# Side-chain swaps in a minibinder against a DUF1465 family protein

The target is a DUF1465 family protein from Sphingosinicellaceae, or possibly one domain of it. Its site is a largely helical surface of mixed hydrophobic and charged residues, bordered by loops.

Target sequence: MSQEAETDPQREAPDPQREAPDPRREAPDPKRNALDPKRDALDRLYRETVDCGDMARGWFDGPGLTWRQILPIDHQAMVASESLATTARLMSVMSWLLDPAHARVDAGADAGLKPFRLATEESLDASHPLSRQPGGTIAAKSRELVARAAAMSALYQEY

Starting 64-residue binder, the first lead: SFFKRFKKEYEEAVFELSSSAGDDDDDDDEKKKYVERIKEAFDLFDSLIRIFDDDEKFLKQLTD

Co-folded model of the target and the binder:
Amino acid sequence: MSQEAETDPQREAPDPQREAPDPRREAPDPKRNALDPKRDALDRLYRETVDCGDMARGWFDGPGLTWRQILPIDHQAMVASESLATTARLMSVMSWLLDPAHARVDAGADAGLKPFRLATEESLDASHPLSRQPGGTIAAKSRELVARAAAMSALYQEY
Amino acid sequence: SFFKRFKKEYEEAVFELSSSAGDDDDDDDEKKKYVERIKEAFDLFDSLIRIFDDDEKFLKQLTD
């Protein structure tokens, strides 16, 4: 539903002033909207996770890699460890979001969510090489997304 | 590897959703949405797994 539908390049097609809702959206199905706040929360989490993933692949495989190569080797290892953790977080959240049990329409609003098993993590220390880099913001968002998946899993736990 | 097993599980899930969907038009819309999301996720995973693997290899080389 993001729209024009196809694999829109997630960052390049939109104008920064595109915050307005898409006016071509069909009228909502009242049963669907009224009965499934879980689905709405999952949809928002999915979109934010993809957006964070786009930023991560853009930075960690682009300017972040160039920047990292000039650091002392122990700092390069700290950055690589966080890059590895960030990509793992994002893939874990997306895998959980896309579990087929979560996508079933006939499950309705009462269906639970599968457990999300990745532990939440503390923020990077201010001395971390990433603390003042775009990669640090991306990593922080990935931690936020993990925490939100865990909270949703707990809130909507299957019996 | 992990990516191949993961991709296989999700492709099987897409097939099962198509087979178990009712005759309701709402089921078709949700199925299309899910399929588009799987395509989007696989495209992103190709990049993220490569970044993950490269960094894992880098870290391994530092420990001997």
């Amino acid at each position: 539903m993001s729209q024009e539908a196809e694999t829109d390049p997630q960052r390049e097609a939109p104008d920064p002033q595109r915050e307005a809702p898409d006016p071509r959206r069909e009228a909502p199905d009242p049963k669907r909207n009224a009965l499934d706040p879980k689905r709405d929360a999952l949809d928002r989490l999915y979109r934010e996770t993809v957006d964070c993933g786009d930023m991560a692949r853009g930075w960690f495989d682009g300017p972040g890699l160039t920047w990292r190569q000039i650091l002392p080797i122990d700092h390069q290892a700290m950055v690589a460890s966080e890059s590895l953790a960030t990509t793992a977080r994002l893939m874990s959240v997306m895998s959980w979001l896309l579990d087929p049990a979560h996508a079933r329409v006939d499950a309705g609003a009462d269906a639970g969510l599968k457990p999300f098993r990745l532990a939440t993590e503390e923020s990077l220390d201010a001395s971390h090489p990433l603390s003042r880099q775009p990669g640090g913001t991306i990593a922080a968002k990935s931690r936020e997304l993990v925490a939100r998946a865990a909270a949703m899993s707990a809130l909507y736990q299957e019996y | 590897s992990f990516f191949k097993r993961f991709k296989k599980e999700y492709e099987e899930a897409v097939f099962e959703l198509s087979s178990s969907a009712g005759d309701d038009d709402d089921d078709d819309d949700e199925k299309k949405k899910y399929v588009e999301r799987i395509k989007e996720a696989f495209d992103l995973f190709d990049s993220l797994i490569r970044i993950f693997d490269d960094d894992e290899k880098f870290l391994k080389q530092l420990t001997d």

All structures and binding effects here are computed rather than measured, and may be mistaken. Each variant is built on the current lead and compared with it. Swaps always refer to the binder.

## The middle and end of the second helix

Binding is evaluated for L44A with I51D, which together are predicted to hurt it. Alanine only grazes target G53 and R57, where leucine rested. D51 trades hydrophobic contacts for a place beside target D61, where like charges probably repel.

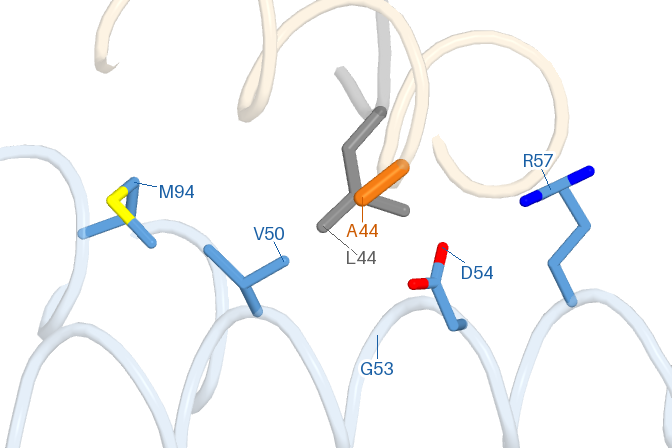
L44A near target V50, G53, D54, R57 and M94, with the old side chain gray, the new one orange and target residues blue. The close-ups each come from a single predicted structure, whose polar contacts are dashed; the description keeps to bonds found in a majority of the models.

For the binder carrying S47Q, D55W and L59T, predicted association is strongly disfavored. Q47 adds a hydrogen bond to target R57, but W55 forfeits a salt bridge with target R68 and a hydrogen bond to S83. T59 loses leucine's hold on target A77, A80 and S81.

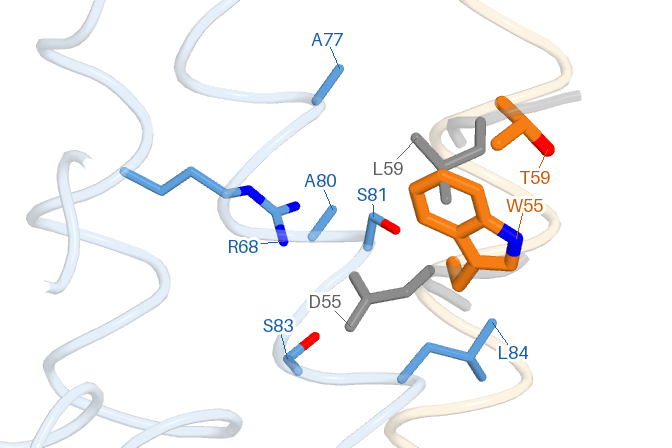
D55W and L59T with target R68, A77, A80, S81, S83 and L84.

## Both helices along the hydrophobic face

With F2I, I38W and F52Q introduced, predicted affinity rises, and this variant becomes the current lead. I2 reaches target A88 and M91, which F52 previously covered, while Q52 hydrogen-bonds to target S83 and T87. W38 keeps the contact with target L98. The helices may now share the surface better, although no swap can be credited alone.

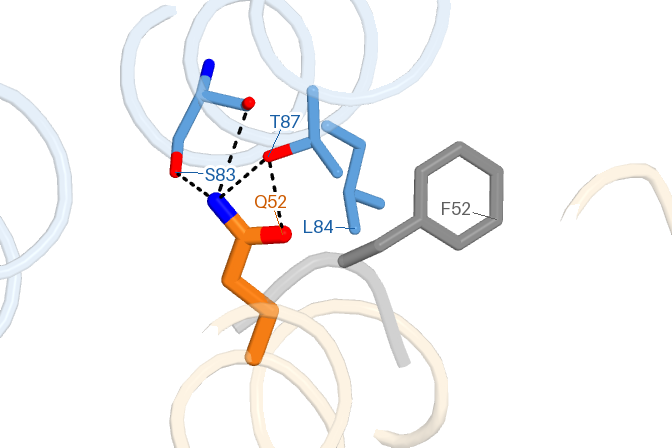
F52Q with target S83, L84 and T87, the old binder laid onto the new pose.

The S47Y, L48R and L59E form is predicted to grip the target far less tightly. Y47 touches target D61, R48 forms a salt bridge with it, and E59 hydrogen-bonds to target S81. These gains apparently fail to repay the loss of both leucines and of the bonds between binder Q52 and target S83.

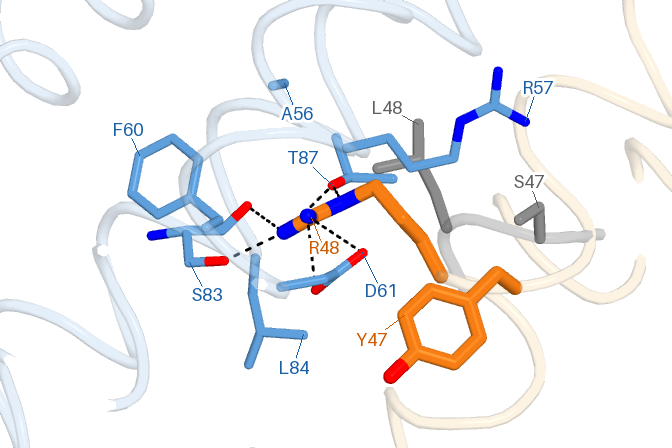
L48R and S47Y with target A56, R57, F60, D61, S83, L84 and T87.

Combining F6V, Y34R and R37E weakens predicted binding. V6 leaves target M91, M94 and S95 for L98, and R34 loses tyrosine's hydrogen bond to the target L98 backbone. Reversing the charge at 37 removes the salt bridge with target D43, and the binder moves on the site.

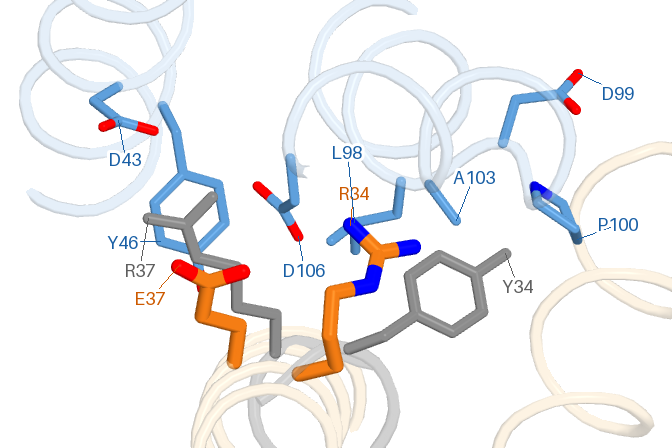
Y34R and R37E with target D43, Y46, L98, D99, P100, A103 and D106.

Binding is evaluated for I2V with F3G, a pair predicted to hurt it. Neither smaller residue stays against the target, whereas I2 covered target A88 and M91, and F3 also met M91. The first helix seems to need enough hydrophobic bulk to reach this patch.

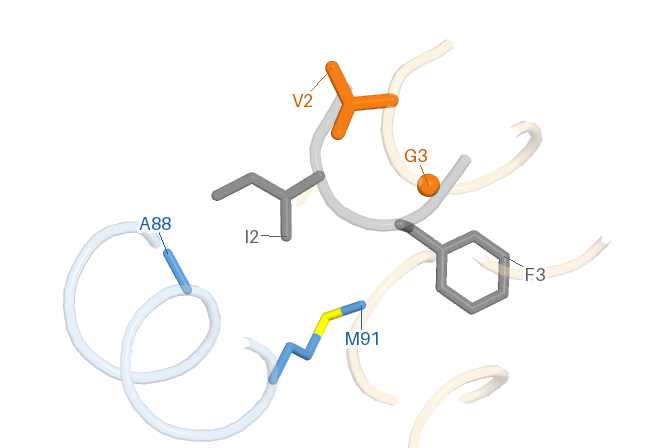
I2V and F3G with target A88 and M91.

For the binder carrying L44W and L59A, modelled association is much less favorable. Tryptophan extends beyond target V50 and G53 to L90, M91 and M94, but binder F6 and F45 lose contacts there, suggesting competition for space. A59 retains just a glancing touch on target S81.

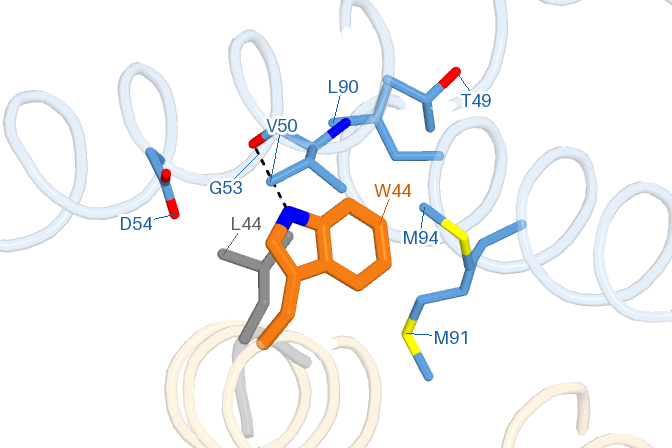
L44W with target T49, V50, G53, D54, L90, M91 and M94.

With R37F, D55P and L59V introduced, predicted affinity falls sharply. F37 still lies against target Y46 and L98 but cannot pair with target D43. P55 gives up the bridge to target R68 and may distort the helix. V59 makes no lasting contact, and the binder sits differently.

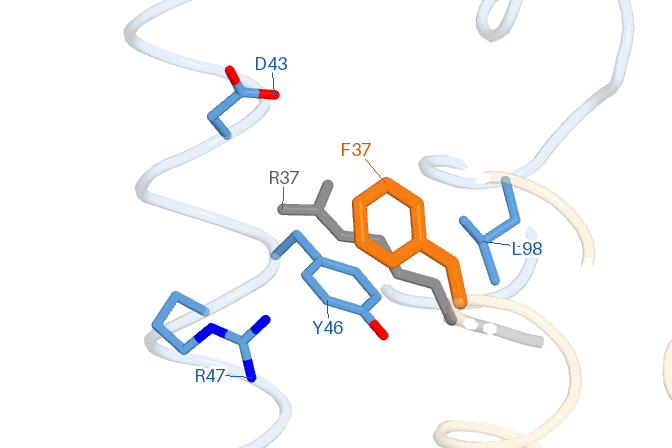
R37F with target D43, Y46, R47 and L98.

The W38S and L44I form is expected to hold the target less tightly. Serine scarcely reaches target L98, which tryptophan covered. I44 keeps target V50 and G53 and adds M94, yet binder F6 leaves target M91 and M94, so hydrophobic cover may be poorer overall.

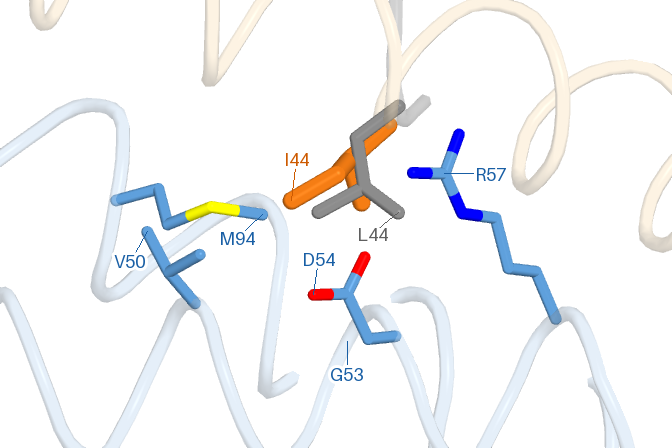
L44I with target V50, G53, D54, R57 and M94.

Together, R37L, L44F and Q52N weaken predicted binding. L37 loses the bridge to target D43, and the shorter N52 bonds to target T87 but no longer to S83. F44 spreads onto target L90, M91 and M94, while the binder repositions and its I2, F3 and F6 all leave M91.

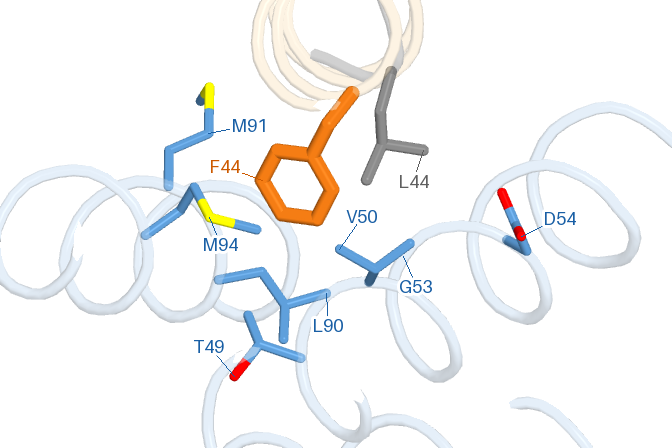
L44F with target T49, V50, G53, D54, L90, M91 and M94.

Binding is evaluated for F3H with L44F, which is predicted to hurt it. H3 loses phenylalanine's contact with target M91, and F44 again extends there as the binder moves and its I2 and F6 withdraw. An aromatic residue at 44 may displace the first helix from this patch.

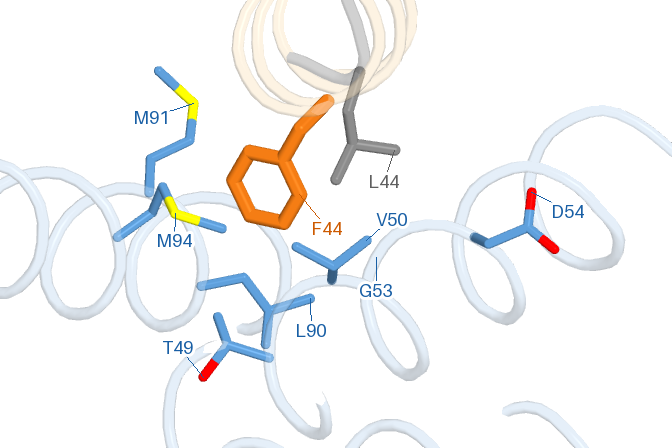
L44F, here paired with F3H, among target T49, V50, G53, D54, L90, M91 and M94.

## The charged flank and neighboring positions

For the binder carrying E40Y, D43W and F58H, predicted association is favored over the current lead, and all three swaps are kept. Y40 gives up links to target Y46 and R47, but stays on V50 and hydrogen-bonds to D54. W43 lies against target R57, which aspartate only brushed, and aromatic rings generally pair well with arginine. H58 exchanges broader hydrophobic contact for a hydrogen bond to target Q76. Their separate contributions are unresolved.

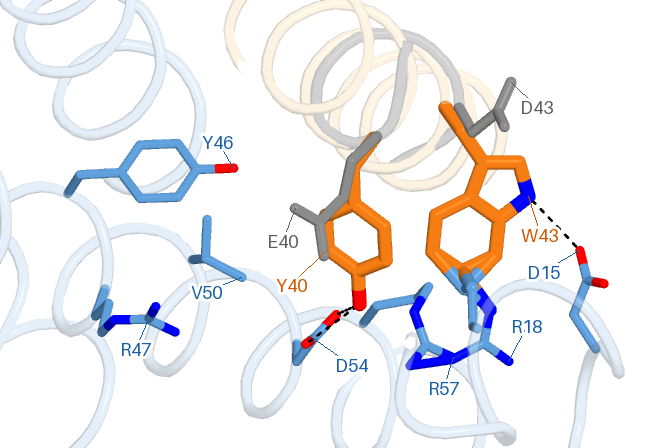
E40Y and D43W with target D15, R18, Y46, R47, V50, D54 and R57.

With F6Y, E16Y and E36W introduced, computed affinity drops steeply. Y6 keeps target M91 and S95 but loses M94, Y16 newly meets target R104, and W36 finds no stable partner. The binder changes position, but these modest contact changes do not explain so large a decline.

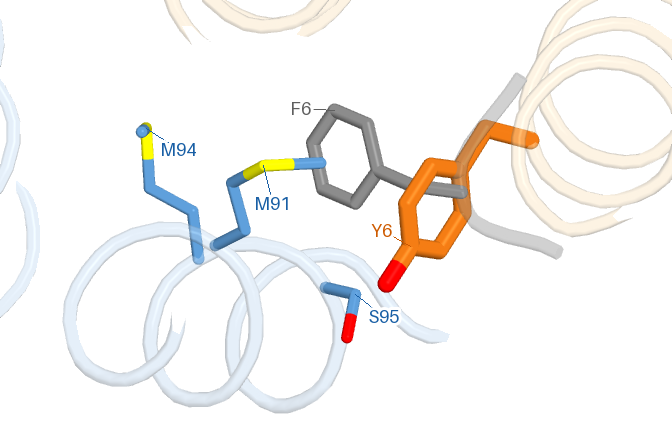
F6Y with target M91, M94 and S95.

The F3M, R37N and S47Q form is predicted to grip less tightly. M3 only skims target M91, and Q47 touches target R57 as serine did. N37 hydrogen-bonds to target Y46 but surrenders the D43 salt bridge and the L98 contact, a plausible cost of losing arginine's charge and length.

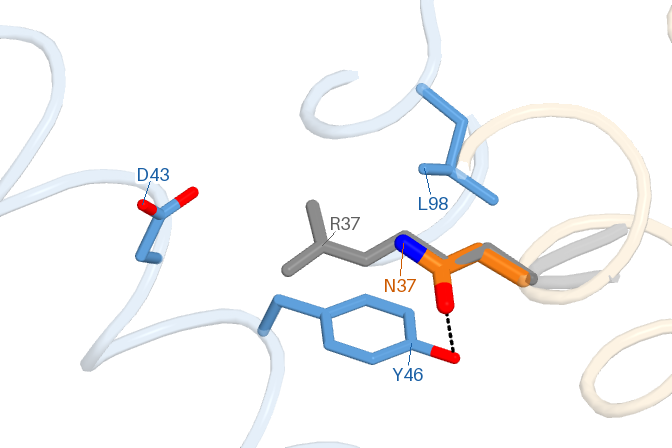
R37N with target D43, Y46 and L98.

Combining R37E, L48E and D55N greatly weakens predicted binding. The salt bridge with target D43 disappears, and that with target R68 becomes a neutral hydrogen bond. E48 loses target A56 and brings a charge into leucine's snug position, which is probably costly. The binding geometry also changes.

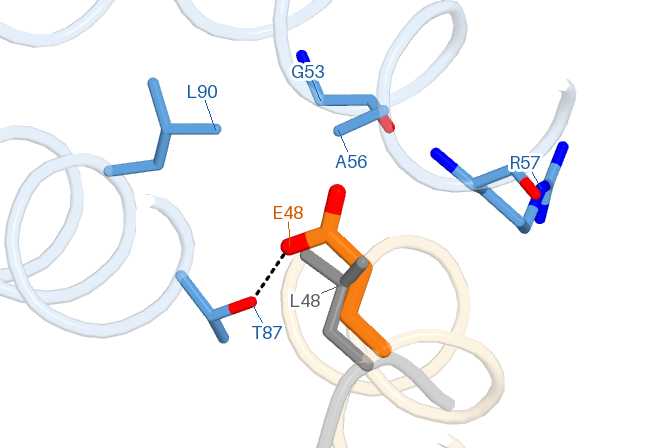
L48E with target G53, A56, R57, T87 and L90.

Binding is evaluated for E9I with S47D, which are predicted to help it and pass into the current lead. I9 gives up a hydrogen bond to target S95, hardly touching it now. D47 adds a salt bridge to serine's contact with target R57, and binder R50 pairs with target D61. Better charge matching is a likely explanation, though neither swap is tested alone.

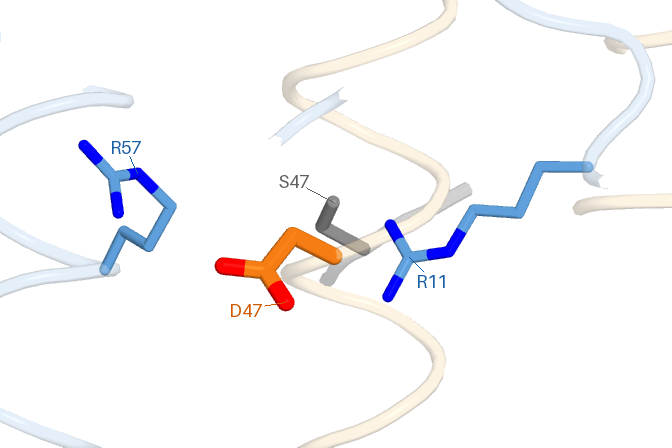
S47D with target R11 and R57.

## The center of the interface

For the binder carrying L44I, L48F and K57D, predicted association is heavily disfavored. Beforehand, L44 rests on target G53, L48 on target A56, R57 and T87, and binder K57 has no regular partner. The variant cannot be placed reliably on the target, so contacts cannot explain the result.

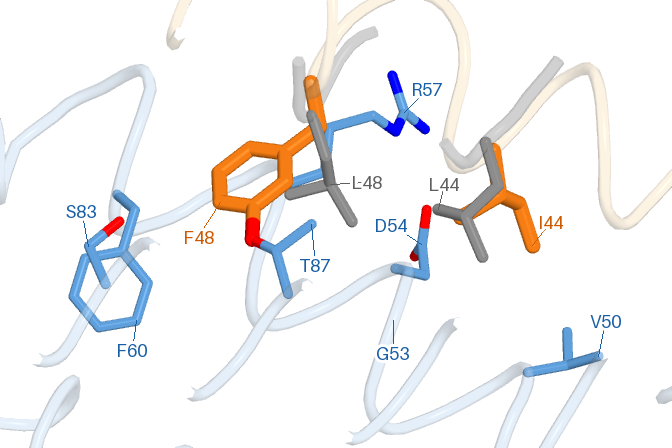
L48F and L44I with target V50, G53, D54, R57, F60, S83 and T87.

With E30D, A41I and L48F introduced, predicted affinity falls markedly. D30 forms a salt bridge with target R39, and I41 adds target Y46 to its M94 contact. F48 leaves target T87 for F60 and D61, while the binder resettles and its I2 and F3 lose target M91. Extra central bulk may prevent a close fit.

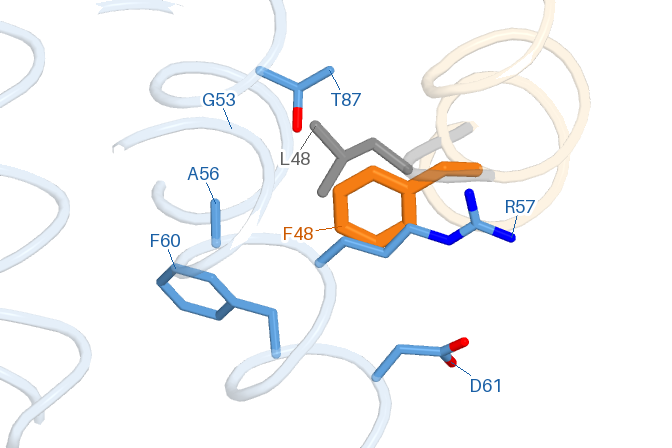
L48F with target G53, A56, R57, F60, D61 and T87.

## What the target asks of a binder

The best design carries F2I, E9I, I38W, E40Y, D43W, S47D, F52Q and F58H. It is predicted to bind far better than the start, with a confidently modelled interface.

Final sequence: SIFKRFKKIYEEAVFELSSSAGDDDDDDDEKKKYVERWKYAFWLFDDLIRIQDDDEKHLKQLTD

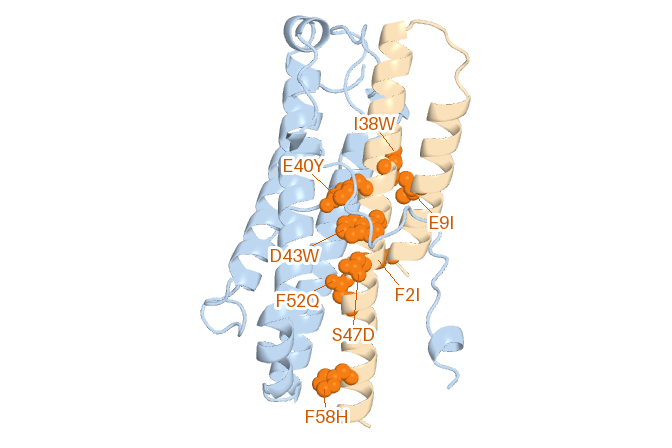
The whole final complex, with the target pale blue, the binder pale orange and side chains that differ from the start as orange spheres.

Because swaps always come in groups, preferences at single positions are inferences. The predictions favor hydrophobic cover of target M91 by binder I2, F3, F6 and F45, and of target L98 by Y34 and W38. They favor leucine at binder 44, 48 and 59. Every variant replacing one of these leucines fares worse, and by a wide margin at 48 and 59.

Around this core, the predictions favor matched charges: binder R37 against target D43, D47 against target R57, and D55 against target R68. Aromatic residues at binder 40 and 43 appear to suit target V50, D54 and R57, while glutamine at 52 reaches both target S83 and T87.

The predictions argue against shrinking the first helix's hydrophobic side chains, placing aromatics at 44 or 48, introducing charge at 48 or an acid at 51, and removing the charges at 37 and 55. New contacts are a poor guide when they displace existing ones.